Researcher: The target is phosphopantetheine adenylyltransferase from Chloroflexota: MVRAVFPGTFDPIHYGHIDIAKRAARLFDEVVVAVYDKPLKKLLFSPETRIALAKKTLNGLDNIRITGYSGLTVDFCHEIDAQVIVRGLRVFSDFEYEFRIALANHSLAPNIEVVALITNKKRIRKYYLERFIHGYTASRRSPGRTF

The starting design is a 65-residue minibinder: MKVEFYYPDENILYGKTEEGNDVFVQAVDDKTAIIIWWNSDTGKFELIEVAKAAFDLIKELAEKQ

Where do they meet?

Modeller: The binder's strands lie against the target's His14 and Tyr15, its loop from Lys42 to Phe45, and a helical face bearing Tyr128, Phe132 and Tyr136. The binder's helix meets target Leu53 and Lys56, and its first strand pairs with the target's tail near Phe147. All structures and changes in binding here are predictions, not measurements.

Researcher: What do Val23Ile and Glu49Arg do, in the third and fifth strands?

Modeller: This candidate is expected to be a weaker binder. Ile23 packs more fully against target Leu44 and Phe45, and Arg49 keeps the backbone hydrogen bond to target Tyr15. But the binder shifts, losing backbone bonds to target Leu44 and Phe147. Neither edit can be blamed individually.

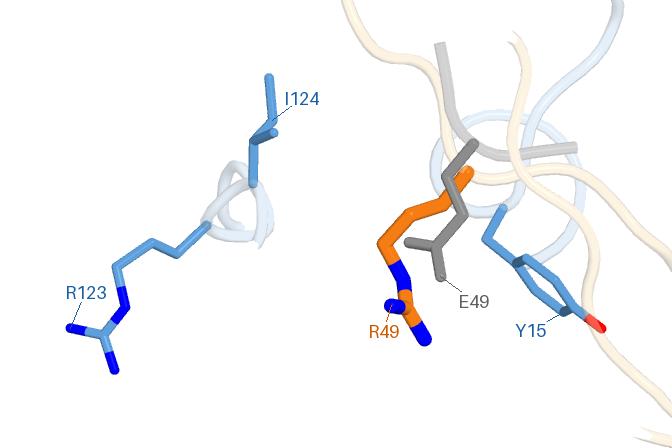
Glu49Arg near target Tyr15, Arg123 and Ile124, with the old side chain gray, the new one orange and target residues blue. Dashes in these pictures mark polar contacts in a single prediction; the text goes by what most predictions agree on, which may be fewer bonds.

Researcher: And Ala53Trp, in the helix?

Modeller: A much weaker binder is expected. Ala53 sits against target Lys56, and with tryptophan there is no reliable pose. The large ring probably cannot fit where a methyl group does.

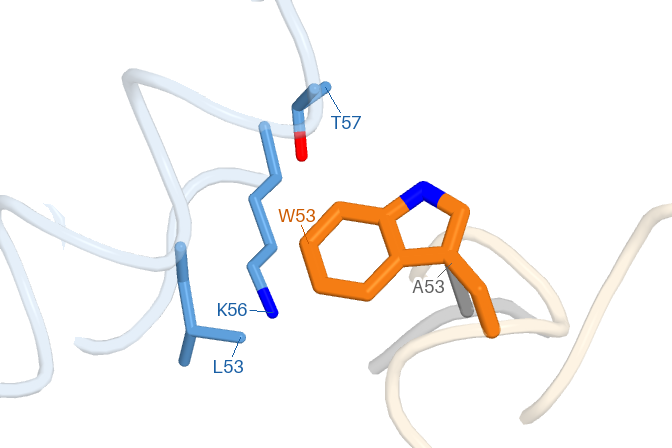
Ala53Trp beside target Leu53, Lys56 and Thr57.

Researcher: What about Phe5Leu, Asn39Glu and Glu63Tyr?

Modeller: Together they are expected to give a much weaker binder. None of the new residues holds a steady contact. Phe5's packing against target Thr146 goes, as do Glu63's salt bridge to target Arg145 and the backbone pairing with the tail. Loosening that region may explain the drop.

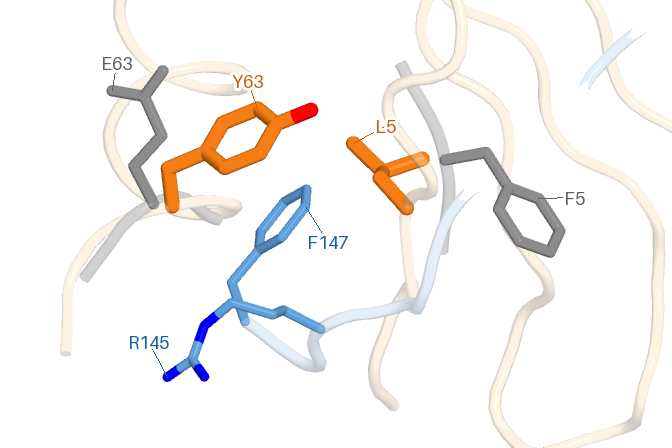
Phe5Leu and Glu63Tyr near target Arg145 and Phe147, with the old binder laid onto the new pose.

Researcher: How do Asp41Ala, Glu49Gln and Leu57Val fare?

Modeller: The candidate is expected to be a much weaker binder. Alanine cannot keep Asp41's salt bridge to target Lys42, and binder Ser40 loses its hydrogen bond to that lysine. Gln49 retains its contacts, while the shorter Val57 no longer reaches target Ala52. The lost charge pair is a plausible cause, though it is not isolated.

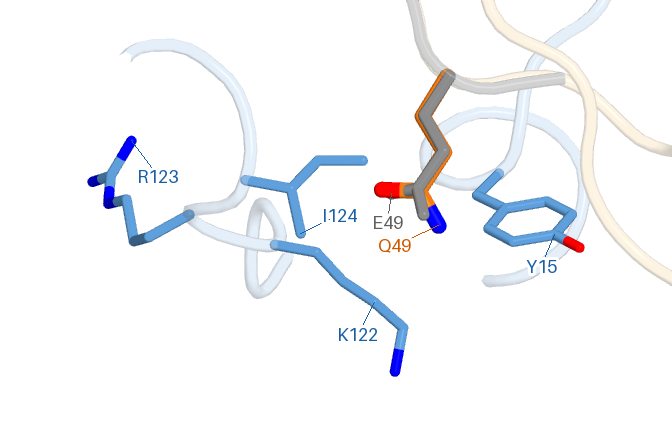
Glu49Gln near target Tyr15, Lys122, Arg123 and Ile124.

Researcher: And Val28Ala, Leu57Ile and Glu63Met?

Modeller: The expectation is a much weaker binder, with no dependable pose. The original residues meet target Tyr128, the helix around Leu53, and Arg145, respectively. Trimming, rebranching and removing a charge could disturb all these patches at once.

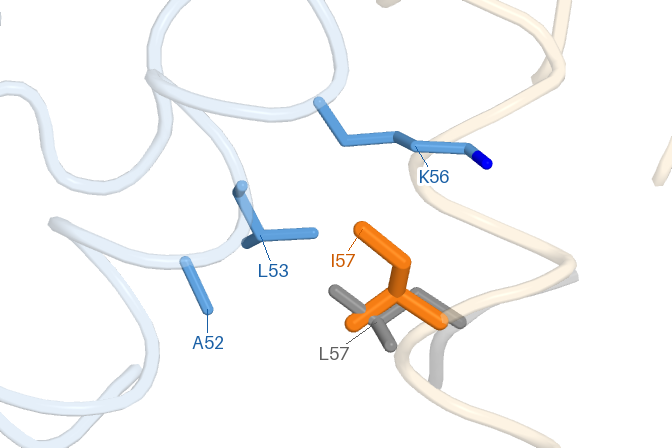
Leu57Ile beside target Ala52, Leu53 and Lys56.

Researcher: What of Ala54Arg, Glu63Leu and Gln65Lys?

Modeller: These too are expected to make a much weaker binder, whose placement is uncertain. Ala54 only grazes target Leu53, and Gln65 has no stable partner. Removing Glu63 while adding positive charges may sit badly near target Arg145, though Glu63 never changes alone.

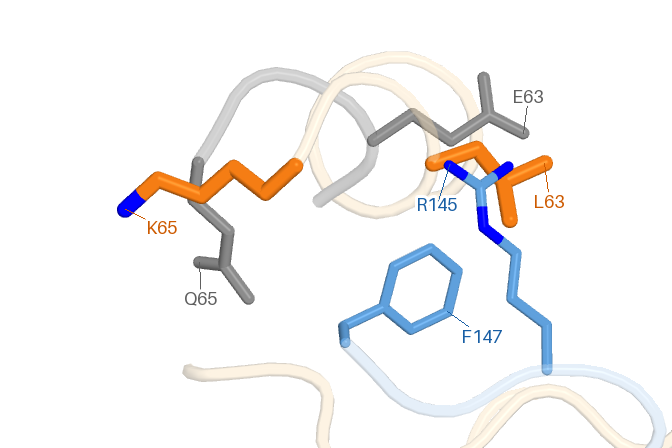
Glu63Leu and Gln65Lys near target Arg145 and Phe147, with the variant laid onto the earlier design's pose.

Researcher: What does Ile48Phe do, in the fifth strand?

Modeller: It is expected to give a stronger binder, and becomes the best design so far. Isoleucine touches target His14, whereas the ring also reaches Pro12 and Leu44, plausibly burying more nonpolar surface. The pose shifts as well: binder Thr17 hydrogen-bonds to the backbone of target Leu44, while the backbone bonds from binder Met1 and Glu4 disappear.

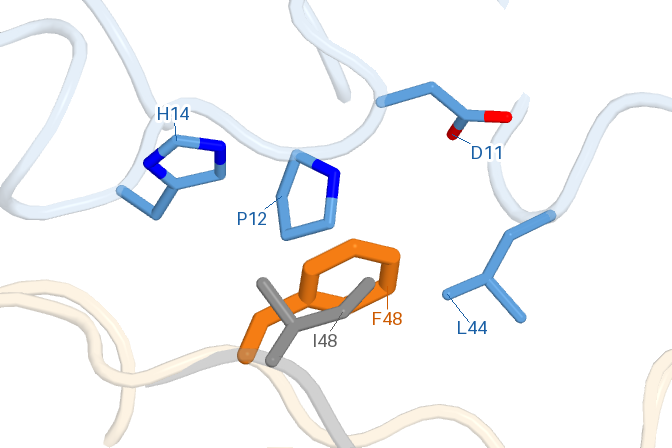
Ile48Phe among target Asp11, Pro12, His14 and Leu44.

Researcher: On that design, what about Phe5Lys and Phe45Tyr?

Modeller: Binding is expected to be about the same, so neither is kept. Lys5 meets target Arg145, where Phe5 now has no steady contact. Tyr45 keeps target Ile133 and gains Leu129, but leaves Phe132 and Tyr136. The Met1 and Glu4 bonds return as Thr17's goes, so the exchanges may cancel.

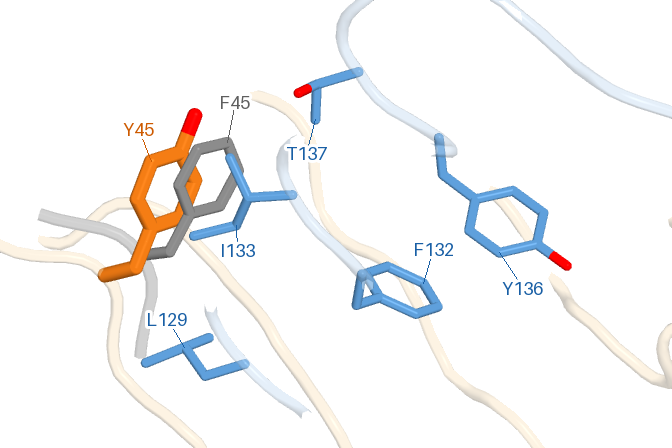
Binder Phe45Tyr near target Leu129, Phe132, Ile133 and Tyr136.

Researcher: And Phe48Tyr?

Modeller: No real change in binding is expected, and phenylalanine stays. Tyrosine still lies against target Pro12 and His14 but loses Leu44. The hydroxyl seems tolerated without adding anything useful.

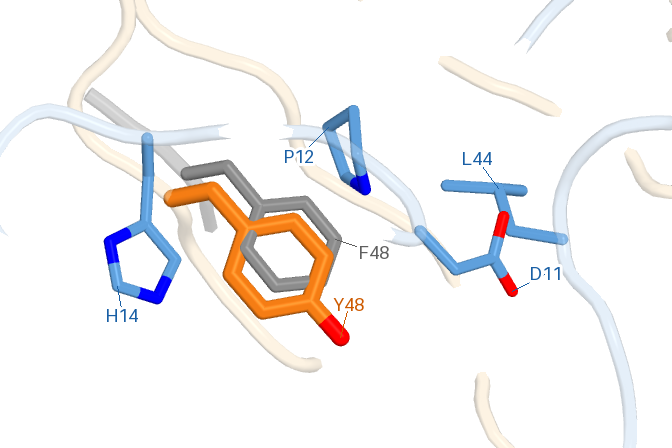
Phe48Tyr among target Asp11, Pro12, His14 and Leu44.

Researcher: How about Trp37Tyr, in the fourth strand?

Modeller: That is expected to be a weaker binder. Tryptophan spans target Lys42 and Leu44, while tyrosine reaches only Leu44. The broader ring probably covers this loop better, including the lysine's hydrocarbon stem.

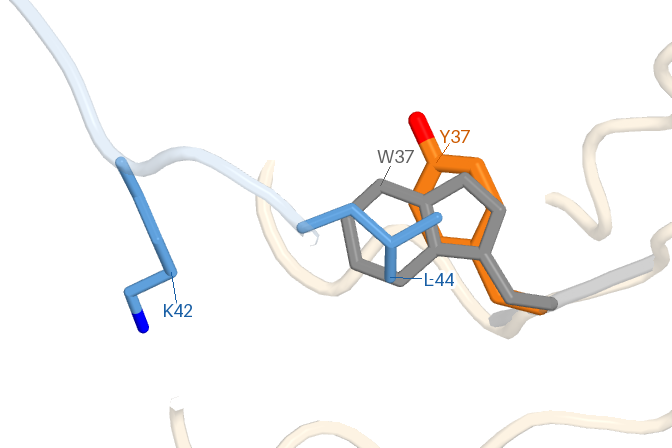
Trp37Tyr beside target Lys42 and Leu44.

Researcher: What do Glu19Ile and Ile35Glu do?

Modeller: A much weaker binder is expected, and no trustworthy pose emerges. Glu19 lies along the target loop from Leu43 to Ser46, and Ile35 rests on target Phe45. Burying a carboxylate against that ring would probably be costly, although either edit could contribute.

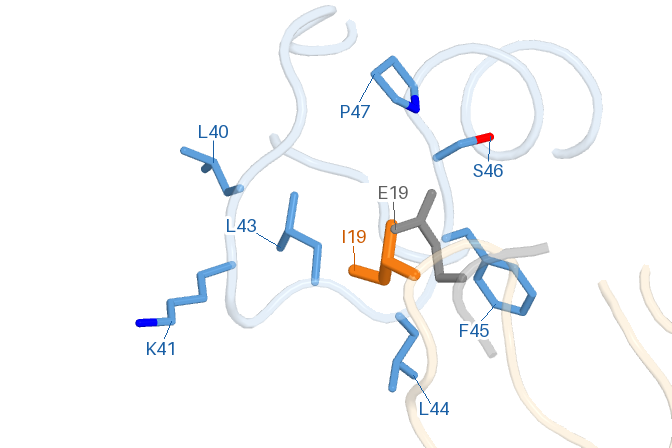
Glu19Ile along the target loop including Leu43, Leu44, Phe45 and Ser46.

Researcher: And the neighbouring edits Leu47Glu and Phe48Ala?

Modeller: This candidate is expected to be a stronger binder, and both edits enter the best design so far. Leu47 packs against target Arg125, Tyr128 and Leu129, whereas Glu47 only brushes Ile124, Lys126 and Leu129. Ala48 keeps just His14. The binder shifts, regaining contact with target Phe147 and Met1's backbone bond to target Leu44. A negative charge may suit this basic stretch, but the thinner local contacts do not explain the gain.

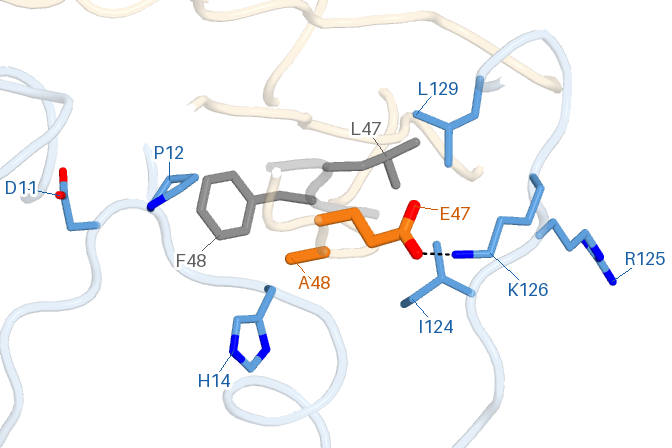
Leu47Glu and Phe48Ala near target His14, Ile124, Arg125, Lys126 and Leu129.

Researcher: From there, what about Phe5Tyr, Asp9Glu and Ala48Leu?

Modeller: The result is expected to be a weaker binder. Tyr5 trades target Pro143 for Gly144, position 9 still has no steady partner, and Leu48 reaches only His14, as alanine does. Lost packing elsewhere, including binder Ala51 against target Tyr15, may matter more.

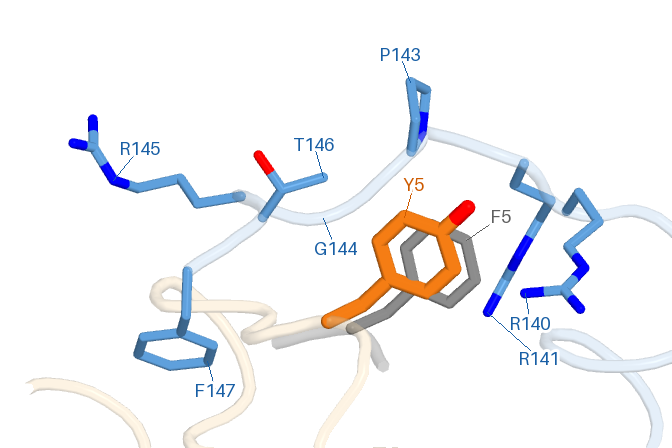
Phe5Tyr near target Pro143, Gly144 and Thr146.

Researcher: What does Val50Ile do, in the fifth strand?

Modeller: Binding is expected to stay much as it is, so valine remains. Both side chains rest on target His14. In a shifted pose, binder Lys2 gains hydrogen bonds to the backbone of target Leu40 and Leu43, perhaps offsetting the loss of Met1's bond and of packing against target Phe147.

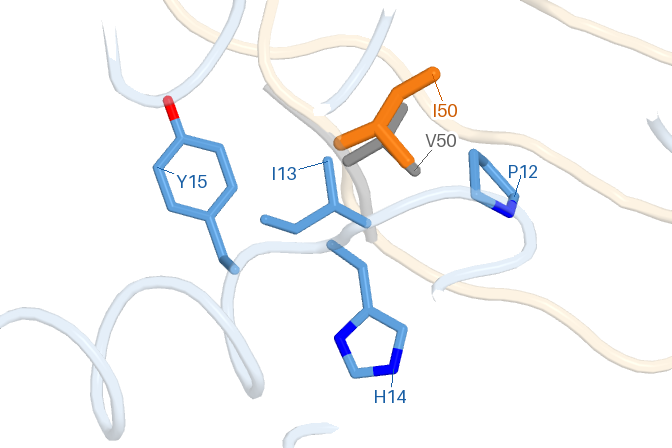
Val50Ile near target Pro12, Ile13, His14 and Tyr15.

Researcher: And Tyr7Ile, Phe24Tyr and Val50Ile together?

Modeller: They are expected to make a stronger binder, which becomes the best design so far. Ile7 gives up Tyr7's faint contact with target Arg141 and Pro143. Tyr24 stays on target Phe132 and Ile50 on His14, and the pose shifts to let binder Lys2 bond to the loop. Val50Ile alone gives a similar shift without a predicted gain, so the other edits probably contribute, though the contacts do not show how.

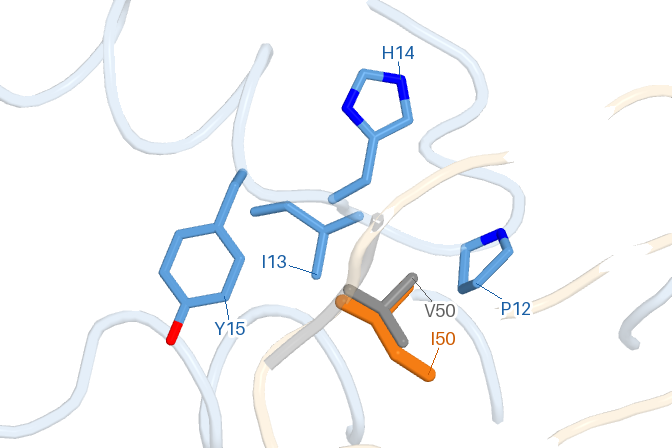
Val50Ile, as part of this combination, near target Pro12, Ile13, His14 and Tyr15.

Researcher: How do Gln26Tyr, Lys31Val and Leu57Met fare?

Modeller: A weaker binder is expected. Tyr26 meets target Phe132 instead of Tyr128, Val31 keeps the backbone bond to target Tyr15, and Met57 preserves leucine's contacts. Binder Asp22 loses its hold on target Tyr136, possibly because the new ring rearranges that face.

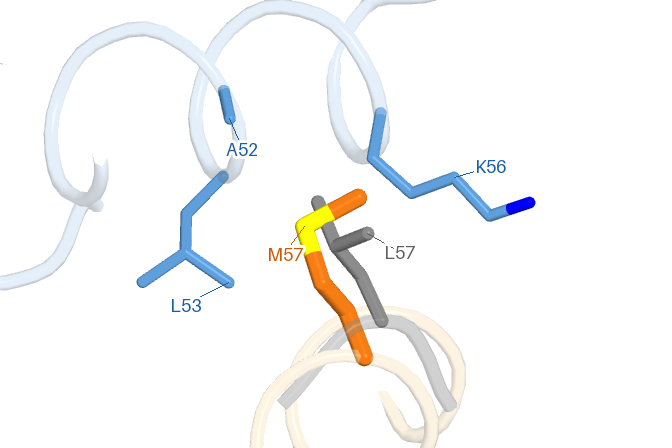
Leu57Met beside target Ala52, Leu53 and Lys56.

Researcher: What about Asp22Asn and Leu57Val?

Modeller: Binding is expected to be essentially unchanged, and neither is kept. Asn22 loses the hydrogen bond to target Tyr136 but still packs there and adds Phe132. Val57 lets go of target Ala52. Both the bond and the longer leucine therefore seem dispensable in this combination.

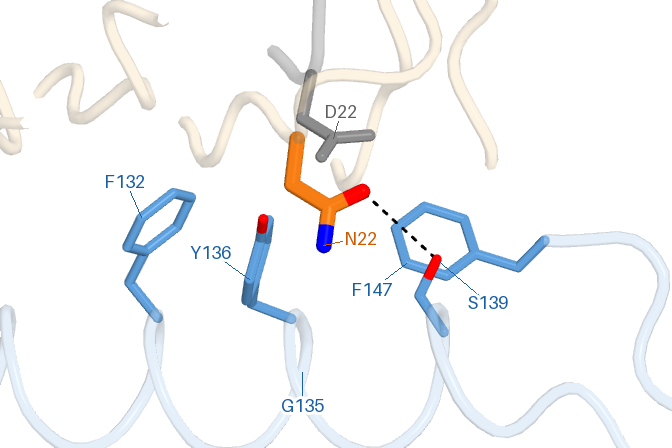
Asp22Asn near target Phe132, Tyr136 and Phe147.

Researcher: Which design is best overall?

Modeller: The one carrying Tyr7Ile, Phe24Tyr, Leu47Glu, Ile48Ala and Val50Ile. It has a confidently modelled interface and is expected to be a much stronger binder than the start: MKVEFYIPDENILYGKTEEGNDVYVQAVDDKTAIIIWWNSDTGKFEEAEIAKAAFDLIKELAEKQ

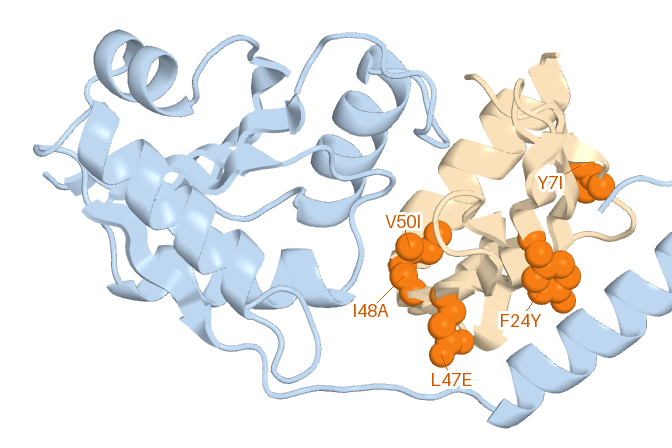
The whole final complex, with the target pale blue, the binder pale orange and side chains that differ from the start as orange spheres.

Researcher: So what does this target want from a binder?

Modeller: The predictions favor nonpolar coverage with polar anchors around it. On the target loop, binder Trp37 covers Leu44, binder Ile35 and Ile58 meet Phe45, binder Asp41 pairs with Lys42, and binder Lys2 bonds to the backbone. The target's aromatic face of Tyr128, Phe132 and Tyr136 takes aliphatic side chains at binder 28, 34 and 36, and rings at 24 and 45. Binder Glu49 bonds to the backbone of target Tyr15 and forms a salt bridge with Arg125, while aliphatic residues at binder 57 and 58 meet target Leu53.

Position 48 depends on context: a ring suits it alongside Leu47, yet alanine with Glu47 is predicted to do better. The clearest things to avoid are tryptophan at binder 53 and the smaller tyrosine ring at 37. With less certainty, since these come with other edits, the predictions also disfavor a charge at 35 and removing the acids at 41 or 63.